The target is the phosphatase NudJ from Gammaproteobacteria: MCWTPHATVATIVERDGRFLMVEENSDGKRVFNQPAGHVEEDETIVAAAVRETLEETGWQVRPESLVGLYTYKAPSNGVTYYRFCFVATLLARGQDYRLDDDIIATHWFSRDELHERHDQLRSPLVLQCIDDYLAGRRYPLEFVTEHSALRSDPTSP

The starting binder is a 125-residue nanobody: QVQLVESGGGLVQTGGSLRLSCAASGRTLRNYVIGWFRQAPGKEREFVSSIYVKRDVTFYANSVKGRFTISRDNAKNTVYLQMNSLKAEDTAVYYCAAMGISGGSVSYALNYKYWGQGTQVTVSS

In silico complex, binder last:
């Protein structure tokens, strides 16, 4: 039996002092998280961030930088997550869209509003990523270097 | 790679309707953004509409909102542009194009890597 971590992405999008958040069903509870999800097979990590944000919120975004790579072992399922958290800017809002089955709604919350809801956050990483962002922590996107063998089509994410 | 073929263009009266098709071969469109662009004589290619096929996320230029509807048929690997309430200003060659989801703004033609040959739409009074 081989232990494996789960590679995930998340995006921080700030507008007017508020952060784009998703409300989702997770293990029978309604929780809040950044737009986030698993990197898929043959997908670059940056492309996963764009895809998950579009699929969960209807927003197309452009990743600008990395806030960090975070690890977290979730008590609920024992899974170790490697979370690549990006800063992104808004490009376009889809006008008709179907959200993922688990997504209840999107919200724009301030840091204080998220703090007030700390027991409803998907994990401690939700606020940690925002606080690191607010402290100015930024790495260039090139920190995540995708080897050419992963990209088989120039138009693929 | 992806090969795109437009069809359904033609001559139509002001206020009329026309449905364009963009059929794809080579790869399924599921993971692509498929866009429609148009170009009138002497003008630059302009964004009309696009769809992220996997989730039916649609985008429209302001000039066509409420009149045009983009949709898809996965079984036929085809994207459609339903054009209603046509105006003389809609006269152009219409192109379909494809880009990857992280290729940048869906409204910017240079982000699209694959293009069809175009189909003429002419709206007369």
């Amino acid at each position: 039996m081989c232990w494996t971590p789960h590679a995930t992405v998340a995006t921080i999008v700030e507008r007017d002092g508020r952060f784009l958040m998703v409300e989702e069903n997770s293990d029978g509870k309604r929780v809040f998280n950044q737009p986030a999800g698993h990197v898929e097979e043959d997908e670059t990590i940056v492309a996963a961030a764009v895809r998950e944000t579009l699929e969960e919120t209807g927003w197309q975004v452009r990743p600008e930088s990395l806030v960090g790579l975070y690890t977290y072992k979730a008590p609920s399922n024992g899974v170790t997550y490697y979370r690549f958290c990006f800063v992104a800017t808004l490009l376009a809002r889809g006008q008709d869209y179907r959200l993922d089955d688990d997504i209840i709604a999107t919200h724009w919350f301030s840091r204080d509003e998220l703090h007030e809801r700390h027991d409803q956050l998907r994990s401690p990483l939700v606020l940690q990523c925002i606080d690191d962002y607010l402290a100015g922590r930024r790495y260039p996107l090139e920190f995540v270097t995708e080897h050419s063998a992963l990209r088989s089509d120039p138009t693929s994410p | 790679q992806v090969q795109l073929v437009e069809s359904g263009g033609g001559l139509v009266q002001t206020g009329g309707s026309l449905r364009l098709s963009c059929a794809a071969s080579g790869r399924t469109l599921r993971n692509y953004v498929i866009g429609w662009f148009r170009q009138a004589p002497g003008k630059e290619r302009e964004f009309v509409s696009s769809i992220y096929v996997k989730r039916d996320v649609t985008f429209y230029a302001n000039s066509v909102k409420g009149r045009f509807t983009i949709s898809r048929d996965n079984a036929k690997n085809t994207v459609y542009l339903q054009m209603n309430s046509l105006k003389a200003e809609d006269t152009a060659v219409y192109y379909c194009a494809a880009m990857g989801i992280s290729g940048g703004s869906v409204s910017y033609a240079l982000n699209y890597k694959y293009w069809g040959q175009g189909t003429q739409v002419t709206v007369s009074s």

Numbering runs sequentially along each chain and follows no antibody scheme. Every structure and binding effect described here is computed, with nothing measured.

The site on NudJ combines a helical surface (Ala47, Val50, Arg51, Leu54, Glu55), strand residue Gln60, a stretch from Leu91 to Tyr97, the acidic loop residues Glu40 and Asp100, and a tail around Asp153 to Thr155. Of the nanobody's three binding loops, CDR2 meets target Leu54, the nearby acids and the stretch leading to Tyr97. CDR3 reaches the helix, Gln60 and the tail, which CDR1 also touches.

## Variant 1

What does K54P/T58S do to the starting design? Predicted binding is essentially unchanged, so the start remains the incumbent, or best design so far. Proline gives up Lys54's salt bridges to target Glu40 and Glu55, while Ser58 keeps the backbone hydrogen bond to target Gln95 but loses those to Asp96. A new bridge from binder Arg30 to Glu40 may compensate, as may the removal of a positive charge near target Arg51.

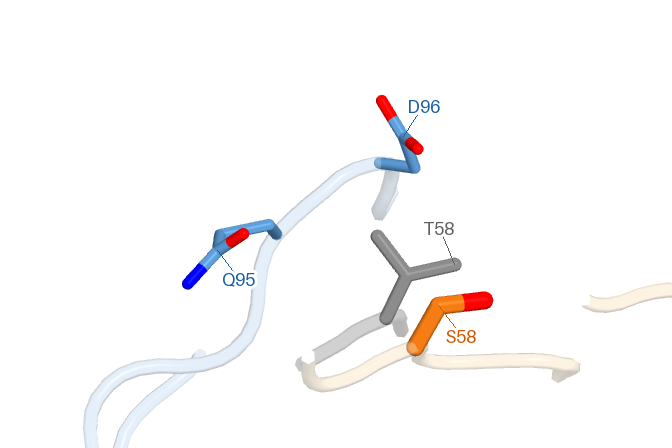
T58S is shown beside target Gln95 and Asp96, with the old side chain gray, the new one orange and the target residues blue. Dashes in these pictures mark polar contacts in a single prediction; only those that persist from model to model count as bonds in the text.

## Variant 2

How does Y52A/I101L fare? Predicted affinity is lower. In the incumbent, binder Tyr52 rests on target Leu54, and binder Ile101 lies against Val50, Arg51 and Leu54 of the same helix. The variant has no reliable modelled position, but removing a ring and moving a branch point could each loosen this fit.

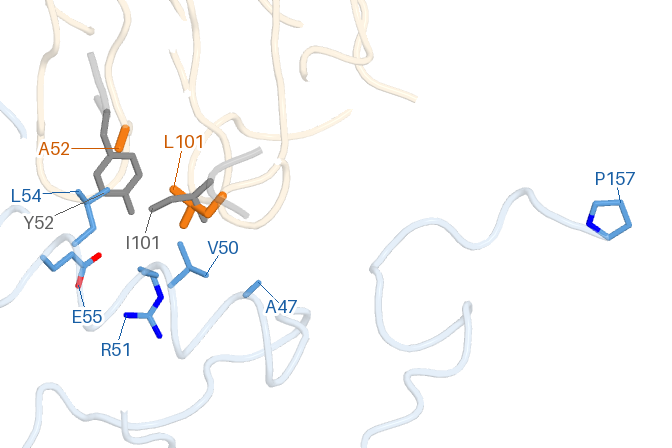
Y52A and I101L appear with target Ala47, Val50, Arg51, Leu54 and Glu55.

## Variant 3

What follows from V57K/Y114F? Predicted binding is greatly reduced, and the complex cannot be modelled with confidence. Binder Val57 normally sits against target Leu54 and Tyr97, nonpolar surroundings that probably suit a charged lysine poorly. Phenylalanine also lacks the hydroxyl that may supply Tyr114's hydrogen bond to target Asp153, so the blame cannot be divided.

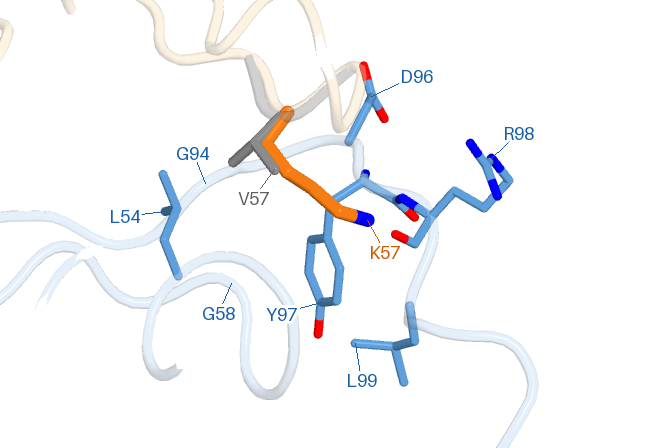
V57K is laid onto the earlier design's pose, near target Leu54, Gly94 and Tyr97.

## Variant 4

Where does K54R/S102A leave the design? Predicted affinity is much higher, and this variant becomes the incumbent. Binder Arg54 keeps the salt bridges to target Glu40 and Glu55, still close to Arg51. Binder Ala102 touches target Ala47 as well as Val50, while binder Lys113 lets go of target Thr155. Arginine's broad charged group may pair better with the acids, and alanine may suit the nonpolar patch, but this variant cannot separate the two effects.

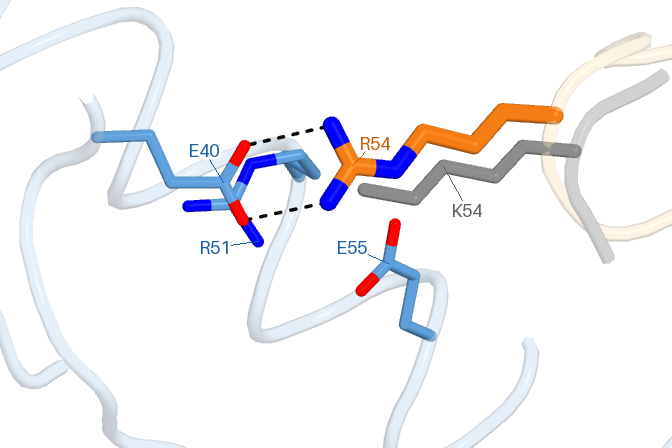
K54R is shown among target Glu40, Arg51 and Glu55.

## Variant 5

Does the charge reversal K113E matter? It leaves predicted binding about the same and is not kept. Neither lysine nor glutamate holds a lasting contact with the target here, which probably explains the indifference.

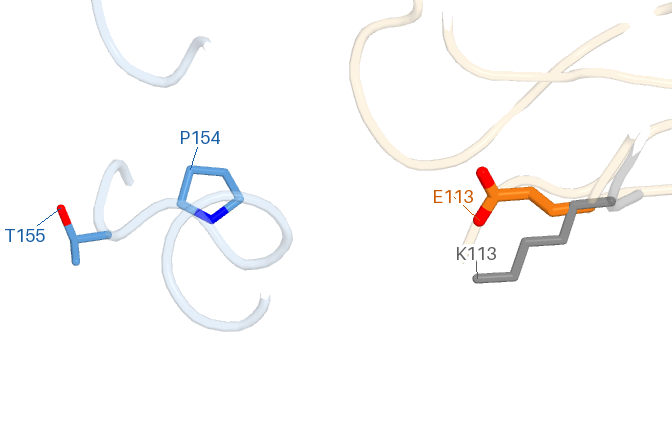
K113E appears with target Pro154 and Thr155.

## Variant 6

What happens with Y32R/S105G? Predicted affinity is far lower, with no dependable binding geometry. In the incumbent, Tyr32 only grazes target Pro154 and Thr155, and Ser105 brushes target Gln60, Arg62 and Leu91. Such light contacts do not explain the loss, though altered loop shapes might.

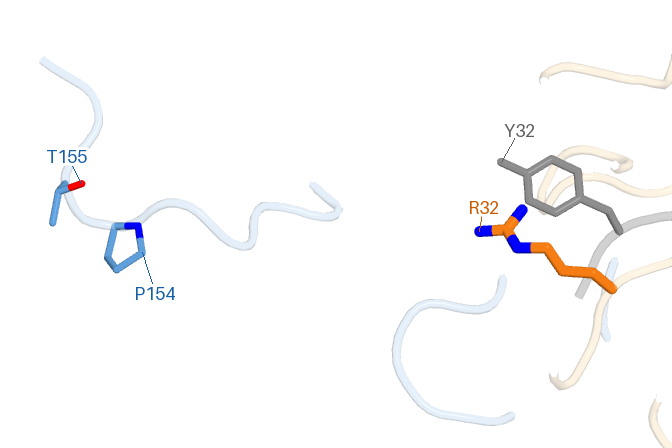
Y32R is drawn beside target Pro154 and Thr155.

## Variant 7

How does the design respond to R54H/V57T? Predicted binding is sharply reduced, and the binder's placement becomes uncertain. Histidine is mostly neutral and unlikely to sustain Arg54's bridges to target Glu40 and Glu55, while threonine brings a hydroxyl to target Leu54 and Tyr97. Since variant 1 tolerates losing those bridges, polarity at binder position 57 is a plausible, though unproven, cause.

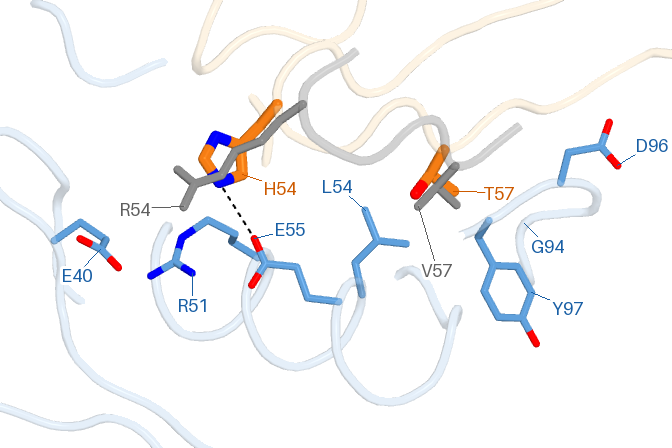
R54H and V57T are shown with target Glu40, Leu54, Glu55 and Tyr97.

## Variant 8

What is the effect of Y52S/R55T? The pair gives much lower predicted affinity and no trustworthy model of the complex. The incumbent's Tyr52 lies against target Leu54 and Glu55 and hydrogen-bonds to the latter, while its Arg55 bridges to target Glu55 and Asp100. Short, neutral side chains probably cannot replace that reach or charge.

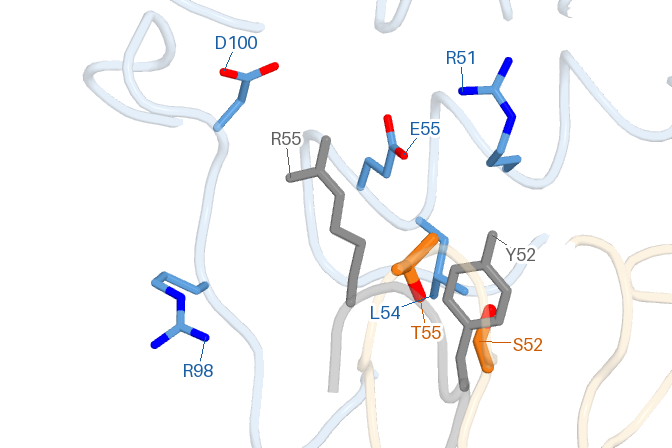
Y52S and R55T appear with target Leu54, Glu55 and Asp100.

## Variant 9

How does R27L/F59G compare with the incumbent? Predicted binding is heavily reduced, and no convincing arrangement emerges. Binder Arg27 had touched target Pro154, and binder Phe59 had covered target Ala92, Arg93 and Gly94. Glycine removes that whole aromatic surface, a likely cost, although R27L may contribute.

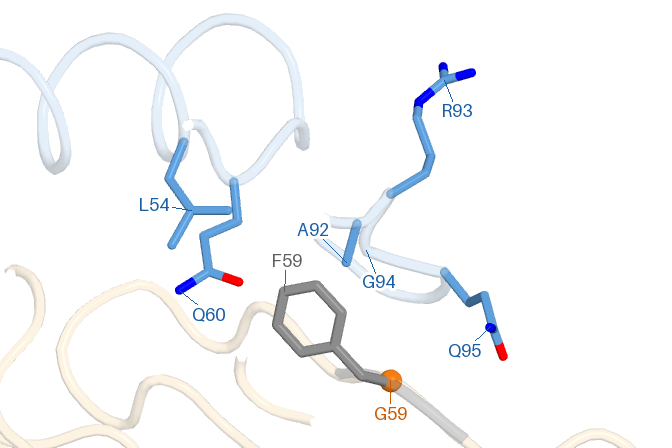
F59G is superimposed on the earlier design's pose, beside target Ala92, Arg93 and Gly94.

## Variant 10

What comes of G104D/V106K? Predicted affinity is far lower, and the binder cannot be placed reliably. Both original residues hydrogen-bond through their backbones to target Gln60. Losing glycine's flexibility or adding charged side chains may disturb the loop shape that presents this backbone.

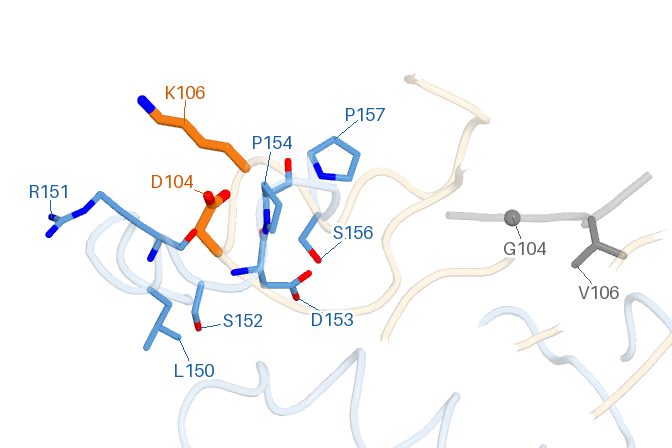
G104D and V106K are laid onto the earlier design's pose, with target residues including Arg151, Asp153 and Pro154.

## Variant 11

What does V57I change? Predicted binding is improved, making this the incumbent. Isoleucine keeps the contacts with target Leu54 and Tyr97 and also reaches Gly94, suggesting that its extra carbon fills spare room. Nearby, binder Thr58 exchanges its hydrogen bonds with target Asp96 for another to the Gln95 backbone, and binder Tyr114 gains contact with target Pro154.

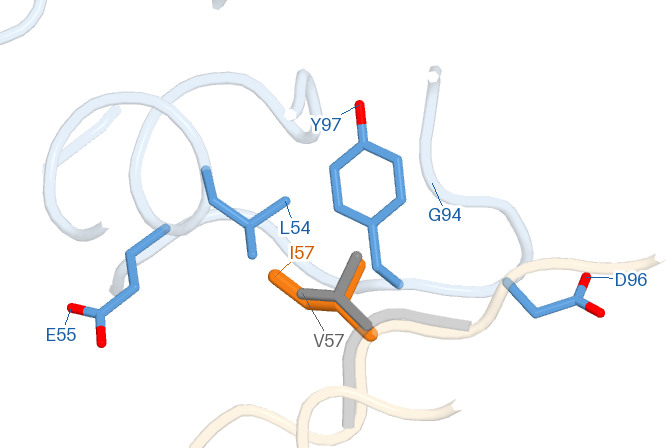
V57I is shown among target Leu54, Gly94 and Tyr97.

## Variant 12

How does D56G/V106N turn out? Predicted affinity is higher, and both replacements are carried forward. Binder position 56 only skims the target before and after. Asn106 rests against target Gln60 in place of the earlier backbone hydrogen bond, and binder Thr58 regains a bond to target Asp96. Glycine may relax the CDR2 turn, but the contacts do not show which replacement helps.

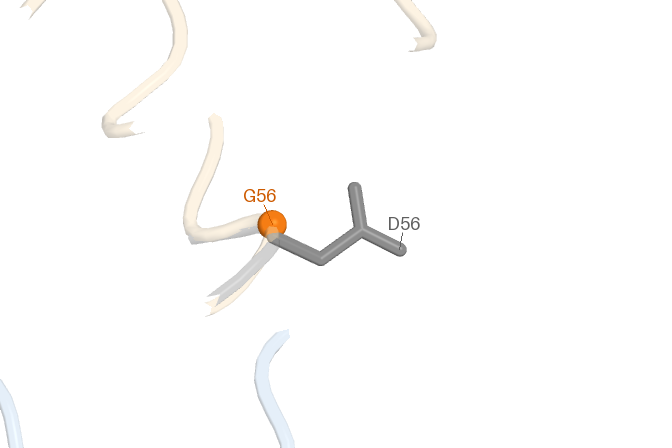
D56G is shown with no target residue close enough to draw.

## Variant 13

What does T58S/Y114M bring? Predicted binding is roughly unchanged, and the incumbent stays. Serine preserves threonine's hydrogen bonds to target Gln95 and Asp96. Methionine loses the bond to target Asp153 and only brushes Pro154. New contacts from binder Phe59 to target Gln60 and from binder Tyr60 to target Gln95 may offset that loss.

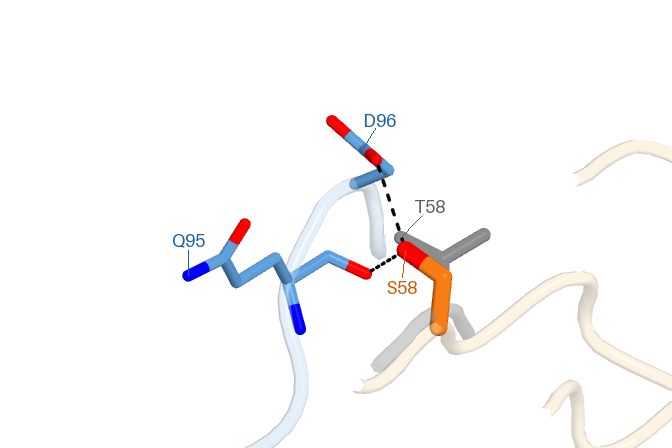
T58S appears beside target Gln95 and Asp96.

## Variant 14

What happens when A102S restores the starting residue? Predicted affinity is lower, so alanine stays. Ala102 nestles against target Ala47 and Val50, whereas serine scarcely reaches Val50. A hydroxyl probably pays for shedding water here without finding a partner. This isolated change suggests that alanine supplies at least part of the gain in variant 4.

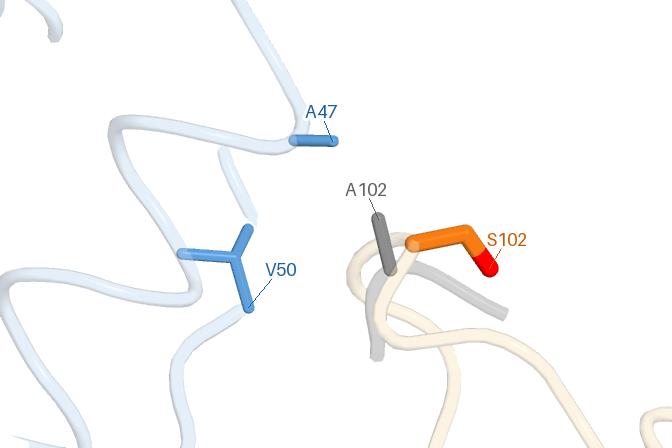
A102S is drawn with target Ala47 and Val50.

## Variant 15

How does F59L fare? Predicted binding is greatly reduced. Phenylalanine spreads across target Ala92, Arg93 and Gly94, but leucine merely grazes Arg93 and Gln95. Binder Tyr52 also leaves target Leu54 and Glu55 for Arg51, and new links from binder Asn31 and Arg55 to target Asp42 and Glu40 do not make up the difference. The flat ring seems to seat CDR2 in a way that hydrophobicity alone cannot.

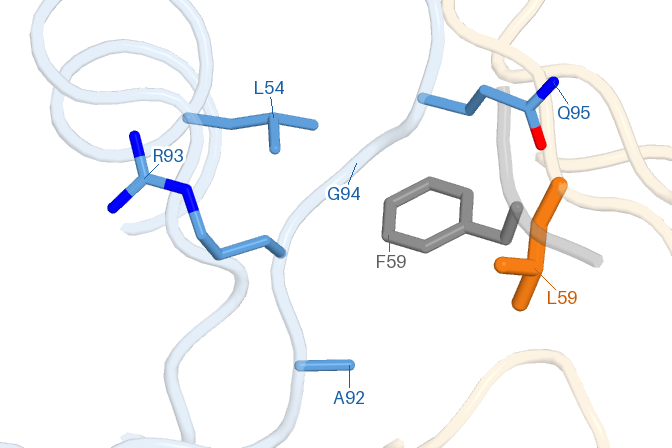
F59L is shown with target Ala92, Arg93, Gly94 and Gln95.

## Variant 16

What results from T58I/Y114R? Predicted affinity is about level, and neither replacement is kept. Ile58 retains the backbone-to-backbone bond with target Gln95 while losing threonine's other hydrogen bonds, so the hydroxyl appears dispensable. Arg114 trades target Asp153 for Pro157, and binder Asn106 gains a backbone bond to target Gln60.

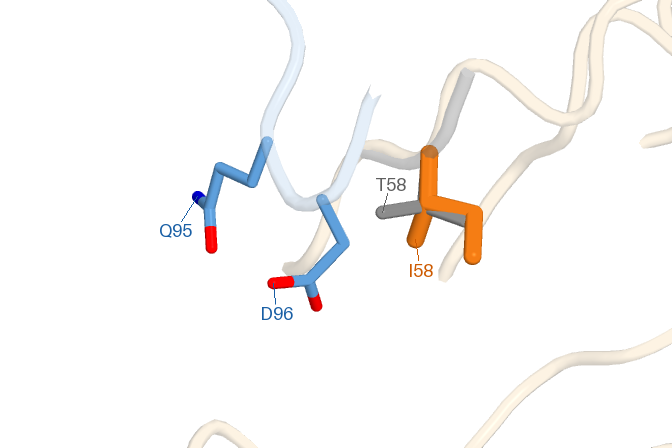
T58I appears with target Gln95 and Asp96.

## Variant 17

What does V33I/G103A do? Predicted binding is improved, and the variant becomes the incumbent. Ile33 only brushes target Gln60, and Ala103 has no persistent target contact, so the benefit is probably indirect. Binder Ile101 gains contact with target Val50 and a backbone bond to Gln60 while leaving Leu54. Binder Tyr32 settles against target Pro154, and binder Ala102 loses target Ala47.

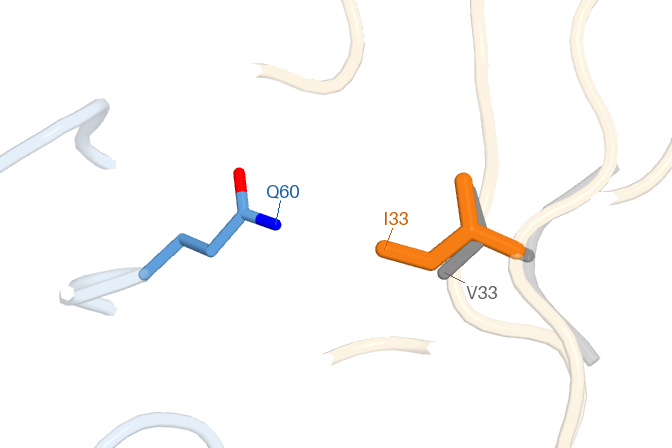
V33I is shown near target Gln60.

## The resulting design

The best design overall is variant 17, which carries V33I/K54R/D56G/V57I/S102A/G103A/V106N. Its predicted affinity is much higher than the start's, and its interface is modelled with confidence.

Its sequence is: QVQLVESGGGLVQTGGSLRLSCAASGRTLRNYIIGWFRQAPGKEREFVSSIYVRRGITFYANSVKGRFTISRDNAKNTVYLQMNSLKAEDTAVYYCAAMGIAAGSNSYALNYKYWGQGTQVTVSS

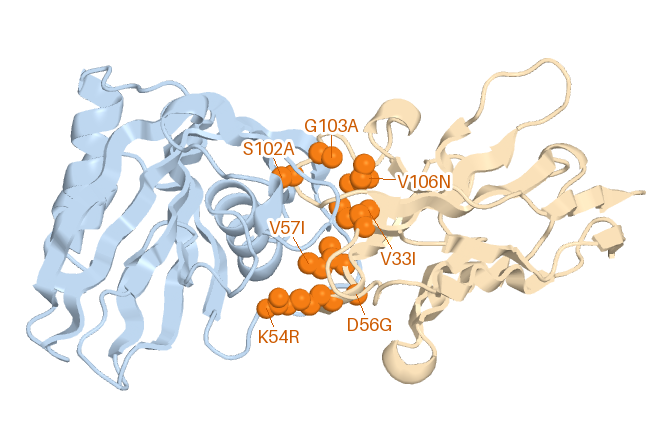
The whole final complex shows the target in pale blue and the binder in pale orange, with side chains that differ from the start as orange spheres.

## What this target wants

The predictions favor a closely fitted, nonpolar core in CDR2. The clearest evidence is for aromatic Phe59 over target Ala92 to Gly94, and for Ile57 against target Leu54, Gly94 and Tyr97. Around these, binder Tyr52 lies on the target helix, while binder Arg54 and Arg55 meet the acidic patch of Glu40, Glu55 and Asp100. Support for those three comes only from paired replacements, and one variant loses the charge at binder position 54 without a net cost.

In CDR3, the predictions favor nonpolar Ile101 and small Ala102 against target Val50, with the backbones of binder residues 101 and 104 bonding to target Gln60, joined by Asn106. Binder positions 58, 113 and 114 look more permissive, although every tolerated residue at 58 keeps the backbone bond to target Gln95.

The changes to avoid, by these predictions, are losing the ring at binder position 59 and placing serine at 102. Paired replacements also caution against polar side chains at 57, shortening 52 or 55, adding charges at 104 and 106, and assuming that lightly contacting residues such as Tyr32 and Ser105 are free to change.